The nanobody covered a largely helical surface of a DUF4296 domain-containing protein from Flavobacterium, where hydrophobic side chains lay among glutamates, aspartates and lysines. Nothing here was measured: all structures and outcomes were computed predictions.

Target sequence: MKKIAFLVLMSLSLFACKKGEEKIEEPKPLLSEDKMVDVLYDVNMLQSMQSFKPKTLADNKVDPVTYVYNKYDIDSATFAENHIYYASQLDVYERIHKRVSERVKKEKEAIEEILEAEAKADSIEKAKEEEIKIKDLKPAP

Starting nanobody (VHH) sequence: QVQLVESGGGLVQAGGSLRLSCAASGFTFSTNNMAWYRQAPGKEREWVAAIFSYGSTQKYADSVKGRFTISRDNAKNTVYLQMNSLKPEDTAVYYCYVYGDDKYWGQGTQVTVSA

Structure prediction before any mutation:
């Protein structure tokens, strides 16, 4: 009798654990996983990289998040509802953030390479200008 | 599998203009930063300009600022270099370059600027 009650209690515990998994309703509109990645990537890049900012954003002093929402024709409520929806799905959420993180890393590495190449090219040009300056000095007798 | 094919090079008089094109295939063009480099005989390959995938932000070497314009057309998977007010010092082989995991160079196109 006690062993049967124990087994029934154990099975009810396992059953209750499975019933505790509830999914949040799909938002309307539902943004694709790809669009979620694009939005999150853009926000991260604009917030973390000064040299990444478009001239129109810098000139108008627009908040990076507002700029990105306008780019994708979404509002903050739509994004927040979709973010909550995807965050409730652990595998999908982890996949989205991995994709964002990998894109951010690759882009930052590429931008650093570009900035290094620019600095090298400008150093070479400055050296040429100084050499020309020296050659333009009036000759000594 | 990645291919970058430059075109539009040639012989031009000083003060003239040329437009280079780089047709790209074998990778996702719209998400990759692109650049133009050049190499004169006996010189190191020199960075000229780059265009970011995001925002289409452009960067230029000081030697070409105000004369050269880099642009891209994601629908055609093509990057361009508009070269105006050309000088004999611009004479070089011009290479298209893609940033990213594999980093590829095109075969190059010759630009010769006569005095």
């Amino acid at each position: 009798m006690k062993k049967i009650a124990f087994l029934v209690l154990m099975s009810l515990s396992l059953f209750a654990c499975k019933k505790g998994e509830e999914k949040i309703e799909e938002p309307k509109p539902l943004l694709s996983e790809d669009k979620m990645v694009d939005v999150l990537y853009d926000v991260n890049m604009l917030q973390s990289m000064q040299s990444f900012k478009p001239k129109t954003l810098a000139d108008n002093k627009v908040d990076p998040v507002t700029y990105v929402y306008n780019k994708y024709d979404i509002d903050s409520a739509t994004f927040a509802e979709n973010h909550i929806y995807y965050a409730s799905q652990l595998d999908v959420y982890e996949r989205i953030h991995k994709r964002v993180s990998e894109r951010v890393k690759k882009e930052k590495e590429a931008i650093e390479e570009i900035l290094e190449a620019e600095a090298k090219a400008d150093s070479i040009e400055k050296a040429k200008e100084e050499e020309i300056k020296i050659k333009d000095l009036k000759p000594a007798p | 599998q990645v291919q970058l094919v430059e075109s539009g090079g040639g012989l031009v008089q000083a003060g003239g203009s040329l437009r280079l094109s780089c047709a790209a295939s074998g990778f996702t063009f719209s998400t990759n930063n692109m650049a133009w480099y050049r190499q004169a005989p006996g010189k190191e390959r020199e960075w000229v300009a780059a265009i970011f995938s995001y925002g289409s932000t452009q960067k230029y070497a000081d030697s070409v600022k105000g004369r050269f314009t880099i642009s891209r057309d994601n629908a055609k998977n093509t990057v361009y270099l508009q070269m105006n007010s050309l000088k004999p010092e611009d004479t070089a082989v011009y290479y298209c370059y893609v940033y990213g995991d594999d980093k590829y160079w095109g075969q190059g196109t010759q630009v010769t600027v006569s005095a």

Residues are numbered sequentially along each chain, without an antibody numbering scheme. At the start, the binder's Asn33, Ala50, Phe52, Lys59 and Tyr99 gathered around target Ile114, while its Tyr54 reached a separate patch around target Leu46. Salt bridges ran to the target's Lys106, Glu113, Glu118 and Lys120. Each candidate was made from, and compared with, the parent sequence, meaning the best design up to that point.

## Candidate 1: A50T and Y54F

The A50T, Y54F variant was predicted to form a much weaker complex than the parent sequence. Within CDR2, Ala50 had rested on target Ile114, and Tyr54 on the target's Asp42, Leu46 and Phe52. Threonine added a branched side chain and phenylalanine removed a hydroxyl, but the variant could not be placed reliably, and the two effects could not be separated.

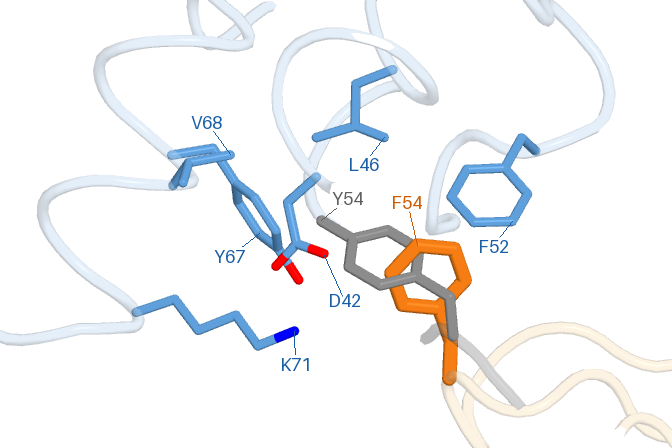
Y54F overlaid on the parent pose near target Asp42, Leu46 and Phe52, with the old side chain gray, the new one orange and target residues blue. In every panel, a dashed line is a polar contact in that particular model; the description keeps to bonds found in a majority of the models.

## Candidate 2: A50D

For predicted binding, A50D was highly detrimental. The small methyl group of binder Ala50 had touched target Ile114; with aspartate, no dependable binding arrangement emerged. Burying a charge against a hydrocarbon strips away its water without supplying a partner, and the extra bulk may also have mattered.

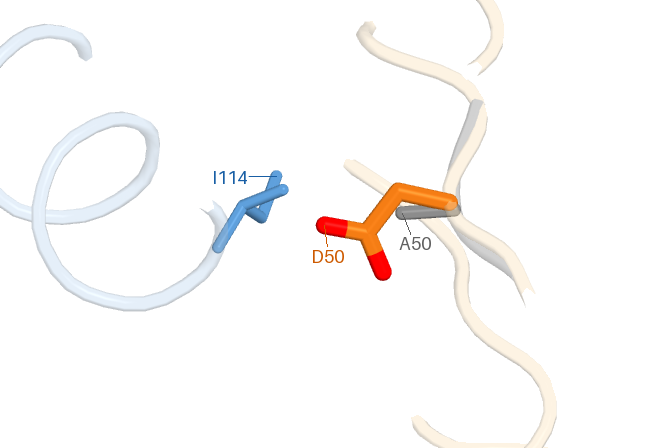
A50D overlaid on the parent pose beside target Ile114.

## Candidate 3: Y97F and Y99N

The change was Y97F with Y99N, and the modelled hold became far looser. In CDR3, Tyr97 had hydrogen-bonded to target Glu113, while Tyr99 lay across the target's Ala110, Glu113 and Ile114. The variant's position was uncertain. Losing either the hydroxyl at 97 or the broad ring at 99 could have been responsible.

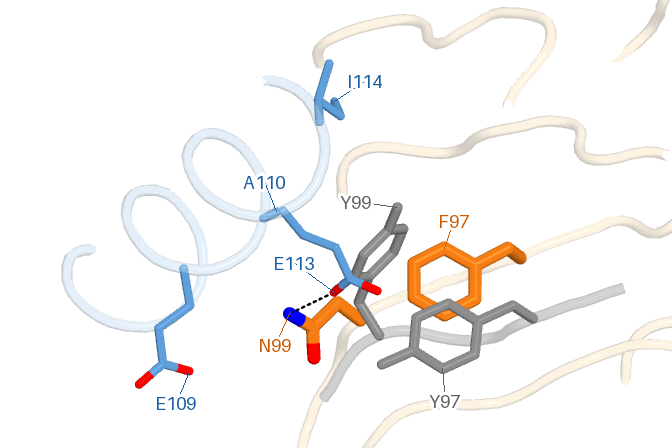
Y97F and Y99N with target Glu109, Ala110, Glu113 and Ile114.

## Candidate 4: Y54S

When the binder took on Y54S, its engagement was predicted to be severely impaired. Serine retained a hydroxyl but lacked the ring that had met the target's Asp42, Leu46 and Phe52, and no convincing pose remained. This single mutation suggested that CDR2 needed a sizeable side chain to reach that patch.

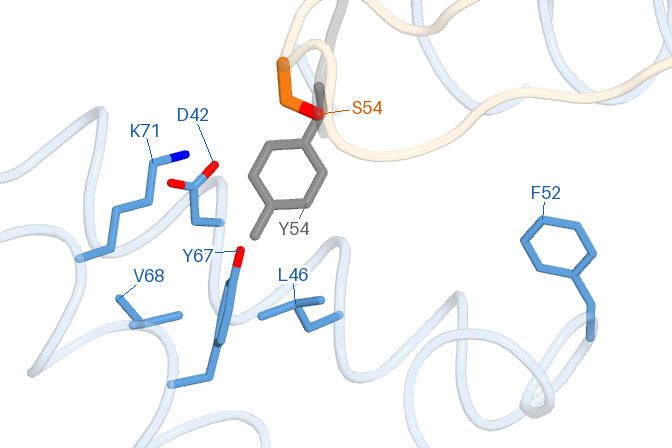
Y54S with target residues including Asp42, Leu46 and Phe52.

## Candidate 5: T57I

On this prediction, T57I made binding stronger. Thr57 in CDR2 had only grazed the target's Ser51 to Pro54, whereas isoleucine settled against target Met49 and Asn60. Trading a hydroxyl for more hydrocarbon probably suited the nonpolar methionine.

The whole binder also shifted. Its Ser30 gained a backbone hydrogen bond to target Lys71, and its Ser53 gained similar bonds to target Tyr67 and Lys71, although binder Phe52 left target Ile111. The benefit may therefore have extended beyond the mutated site. T57I was carried forward in the parent sequence.

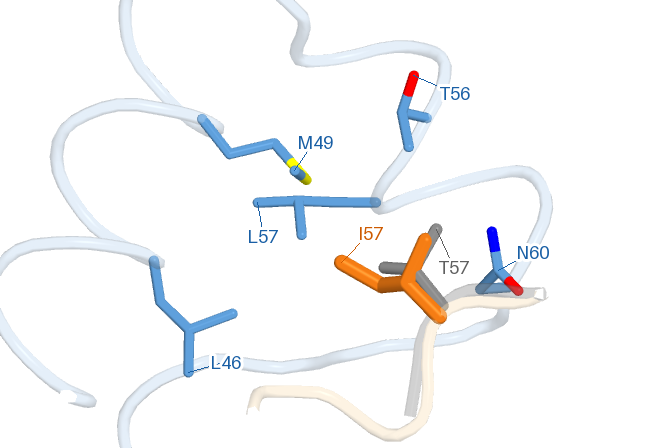
T57I near target Met49, Thr56 and Asn60, with the old binder overlaid on the new pose.

## Candidate 6: S56Y

The S56Y form was predicted to grip the target less tightly. Ser56 in CDR2 had made only glancing contact with target Asn60 and Tyr67. The new ring leaned on that tyrosine, but binder Tyr54 lost contact with target Asp42. The added bulk may thus have gained a contact at a neighbour's expense.

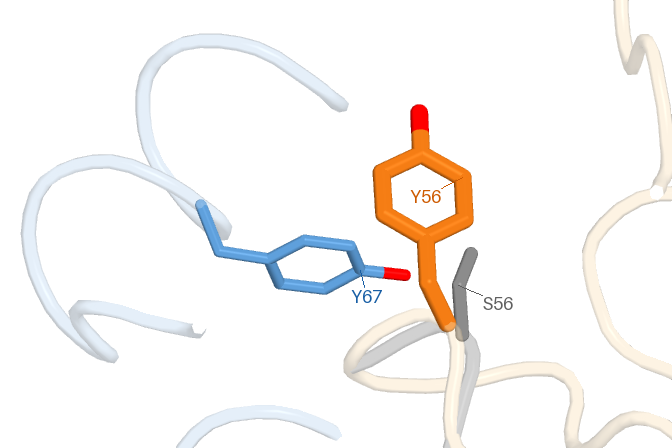
S56Y beside target Tyr67.

## Candidate 7: S53L

The complex with the S53L variant was computed to be much less tight than the parent's. Ser53 in CDR2 had made backbone hydrogen bonds with target Tyr67 and Lys71, and leucine left the binder without a trustworthy placement. Such bonds require a close approach, which a larger side chain could have obstructed.

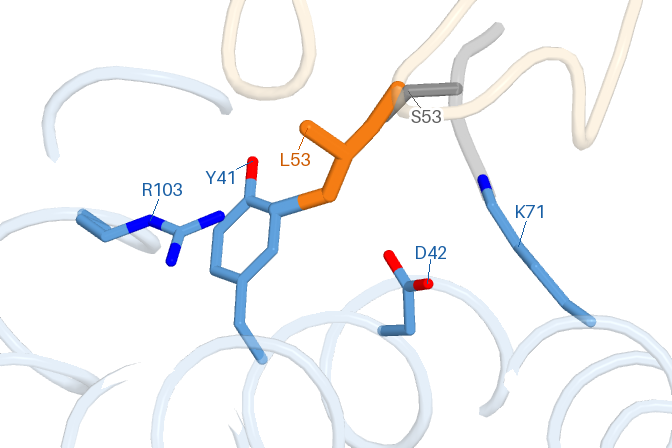
S53L with target Tyr41, Asp42, Lys71 and Arg103.

## Candidate 8: G55F and Q58P

For modelled binding, G55F with Q58P was detrimental. In CDR2, Gly55 and Gln58 had formed backbone hydrogen bonds to target Tyr67 and Asn60, respectively. Phe55 nestled among the target's Leu46, Met49, Leu57, Val62 and Tyr67, while Pro58, which lacks a backbone amide hydrogen, found no lasting partner.

Binder Phe52 regained target Ile111, but the backbone bonds of binder Ser30 and Ser53 disappeared. The new hydrophobic contact apparently did not repay the lost hydrogen bonding.

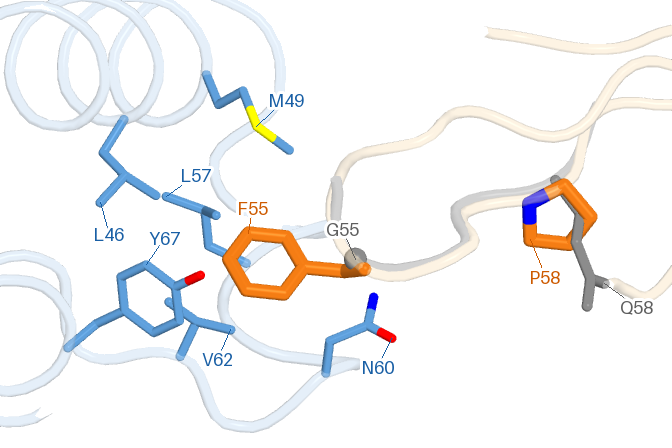
G55F and Q58P near target Leu46, Met49, Asn60 and Tyr67, with the old binder overlaid on the new pose.

## Candidate 9: F52N and Y99H

The mutations were F52N and Y99H, and the expected effect was a far looser hold. Binder Phe52 and Tyr99 had both covered target Ile114, with Tyr99 also meeting target Glu113. The variant had no well-defined pose. Both replacements were smaller and more polar, so either may have shielded the isoleucine poorly.

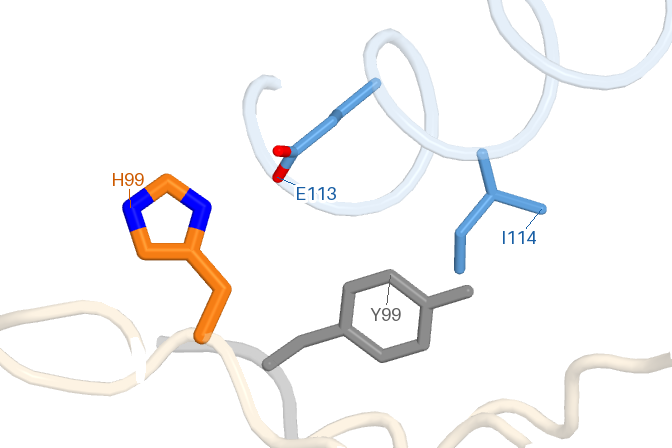
Y99H with target Glu113 and Ile114.

## Candidate 10: Y99L

With Y99L, the binder's predicted engagement was impaired. Leucine kept tyrosine's contacts with target Glu113 and Ile114 and added Ala110, but the binder moved. Its Asn32 gained a hydrogen bond to target Lys106, its Trp47 reached target Ile114, and its Phe52 met the target's own Phe52. Meanwhile, binder Ser30 and Ser53 lost their backbone bonds. The tyrosine may have helped set an orientation that favored those distant contacts.

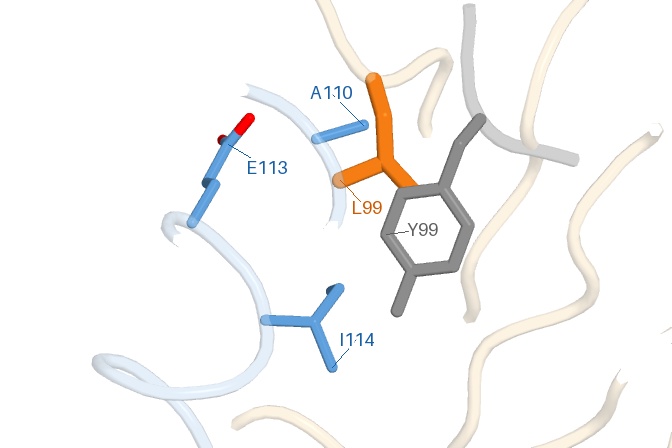
Y99L with target Ala110, Glu113 and Ile114.

## Candidate 11: G55W and I57L

By this prediction, G55W with I57L made binding much weaker. Where binder Gly55 had bonded to target Tyr67, tryptophan pressed against the target's Met45, Leu46 and Tyr67. Binder Leu57 merely brushed target Met49, giving up isoleucine's fit against Met49 and Asn60.

Again binder Phe52 recovered target Ile111 while the backbone bonds of binder Ser30 and Ser53 were lost. The bulky ring, the altered branching at 57, or both could have unsettled CDR2.

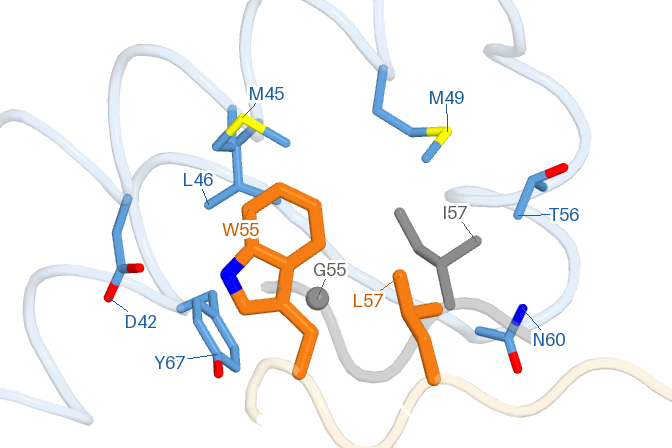
G55W and I57L with target residues including Met45, Leu46, Met49 and Tyr67.

## Candidate 12: S30Q and Y54R

The S30Q, Y54R form gripped the target far less tightly in the model. In CDR1, Gln30 lost serine's bond to target Lys71. Binder Tyr54 had by now been lying against the target's Tyr41, Asp42, Met45, Leu46 and Glu107, hydrogen-bonding to the last. Arginine instead formed a salt bridge with Asp42, but brought its positive charge near target Lys71.

Binder Ser53 and Gly55 also lost their backbone bonds, and binder Asp101 approached the like-charged target Glu109. Renewed contacts from binder Phe52 and Tyr99 to target Ile111 and Ala110 evidently did not compensate.

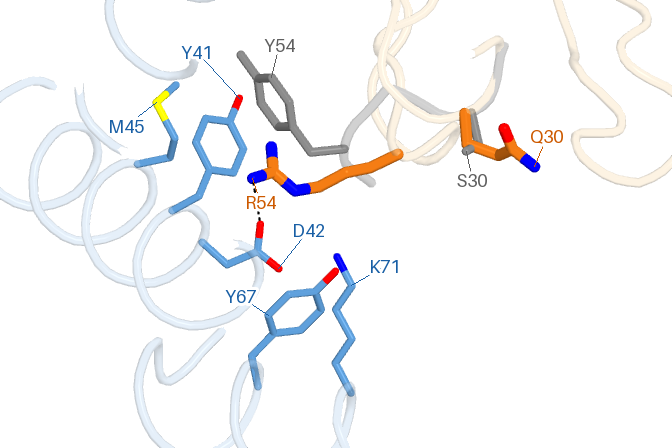
Y54R and S30Q near target Asp42, Tyr67 and Lys71, with the old binder overlaid on the new pose.

## Candidate 13: K103Y

The K103Y variant was predicted to form a far weaker complex than the parent sequence. Lys103 in CDR3 had made a salt bridge with target Glu113, which the uncharged tyrosine scarcely reached. Binder Tyr54 also slipped off target Tyr41. The size of the loss suggested that a positive charge mattered here.

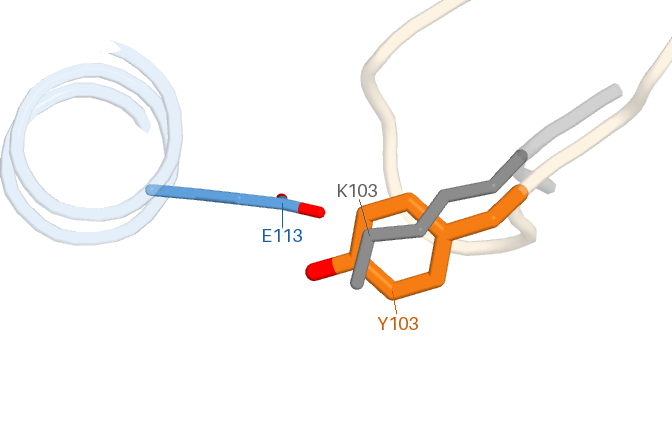
K103Y beside target Glu113.

## Candidate 14: F52N and G55R

For computed binding, F52N with G55R was strongly detrimental. The binder gave up the ring that had covered target Ile114, and a long, charged side chain replaced the glycine that had bonded to target Tyr67. Either could have been disruptive, but there was no credible pose from which to judge.

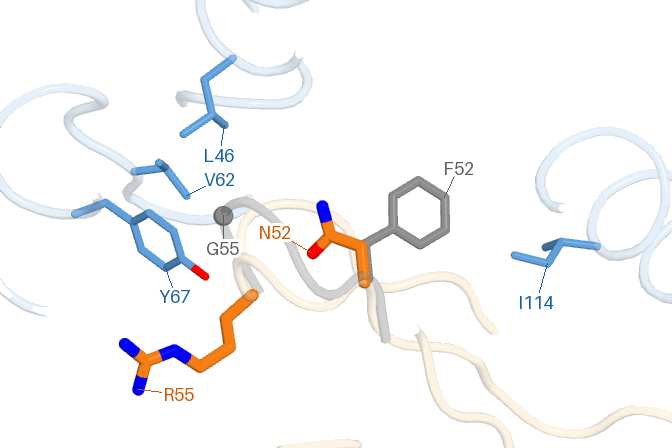
F52N and G55R overlaid on the parent pose near target Leu46, Val62, Tyr67 and Ile114.

## Candidate 15: S30Y and Y54L

The change was S30Y with Y54L, and the predicted hold was looser. Binder Tyr30 made no consistent contact in place of serine's bond to target Lys71, and binder Ser53 lost its backbone bonds. Leu54 lay against the target's Asp42, Met45, Leu46 and Met49, but lacked tyrosine's contact with Tyr41 and hydrogen bond to Glu107. Leucine seemed to supply only the hydrophobic part of tyrosine's role, though its effect was not isolated.

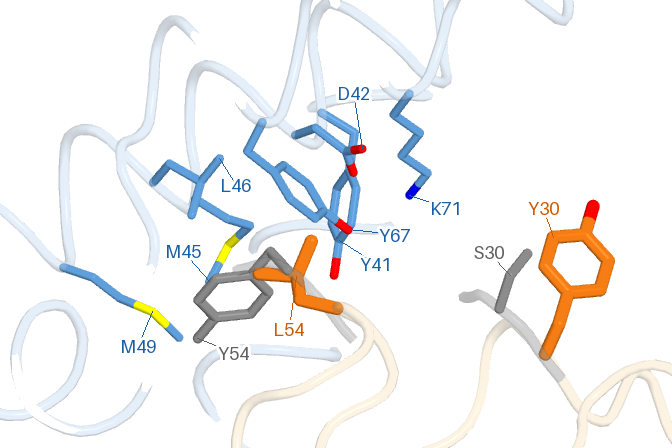
Y54L and S30Y with target residues including Asp42, Met45, Leu46 and Lys71.

## Candidate 16: S53D and Y97F

Once the binder took on S53D and Y97F, its engagement was expected to be greatly impaired. Aspartate put a charge where binder Ser53 had bonded to target Tyr67 and Lys71, and phenylalanine removed the hydroxyl available to target Glu113. The pose was too uncertain to show which mattered more.

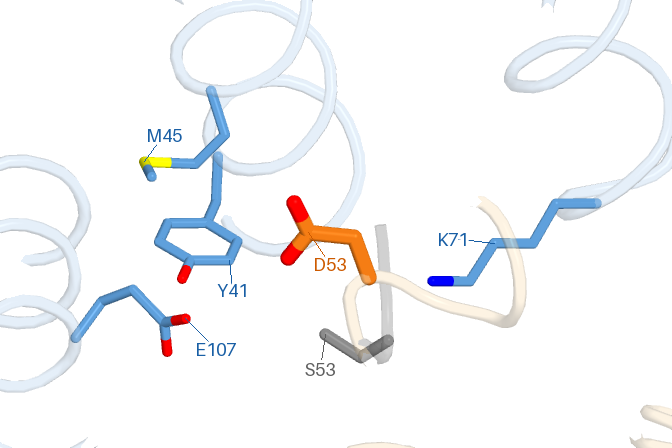
S53D overlaid on the parent pose near target Tyr41, Met45, Lys71 and Glu107.

## Candidate 17: Q58K and K103R

On this prediction, Q58K with K103R made binding stronger. Binder Lys58 preserved glutamine's backbone hydrogen bond to target Asn60, and Arg103 preserved lysine's salt bridge to target Glu113. Binder Tyr99 also regained target Ala110. Arginine's broad charged group may have paired better with glutamate, but these similar contacts did not clearly explain the gain or credit either mutation. Both were kept.

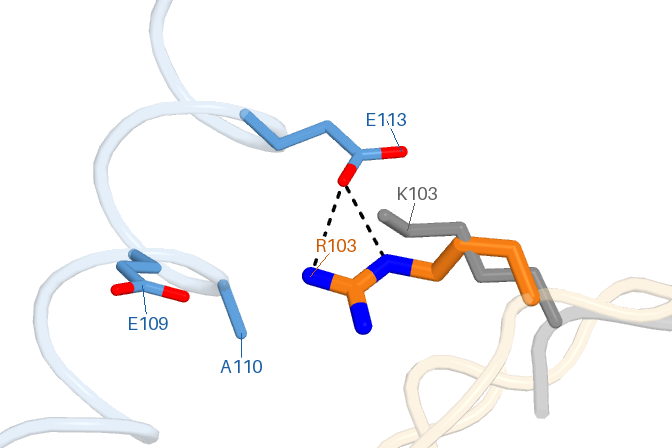
K103R with target Glu109, Ala110 and Glu113.

## The resulting design

The best design carried T57I, Q58K and K103R. It had a confidently modelled interface and was predicted to bind far better than the starting nanobody.

Final sequence: QVQLVESGGGLVQAGGSLRLSCAASGFTFSTNNMAWYRQAPGKEREWVAAIFSYGSIKKYADSVKGRFTISRDNAKNTVYLQMNSLKPEDTAVYYCYVYGDDRYWGQGTQVTVSA

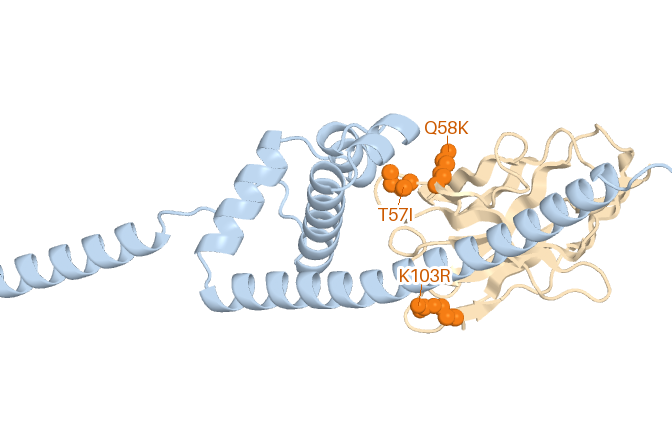
The whole final complex, with the target pale blue, the binder pale orange and the side chains of T57I, Q58K and K103R as orange spheres.

Around target Ile114, the predictions favored a small Ala50 alongside aromatic Phe52 and Tyr99 on the binder. At target Glu113, they favored a positive side chain at binder position 103. The hydrogen-bonding Tyr97 also appeared worth keeping, although it and Phe52 were only ever changed alongside other residues.

On the other patch, the predictions favored binder Tyr54, offering both a ring and a hydroxyl, and hydrophobic Ile57 against target Met49. The better-ranked designs kept small residues at binder positions 30, 53, 55 and 56, and backbone hydrogen bonds to the target's Asn60, Tyr67 and Lys71. The modelled results argued against aspartate at binder position 50, shrinking the central aromatics, removing the charge at 103, and adding bulk to CDR2 that gained contact at the cost of those backbone bonds.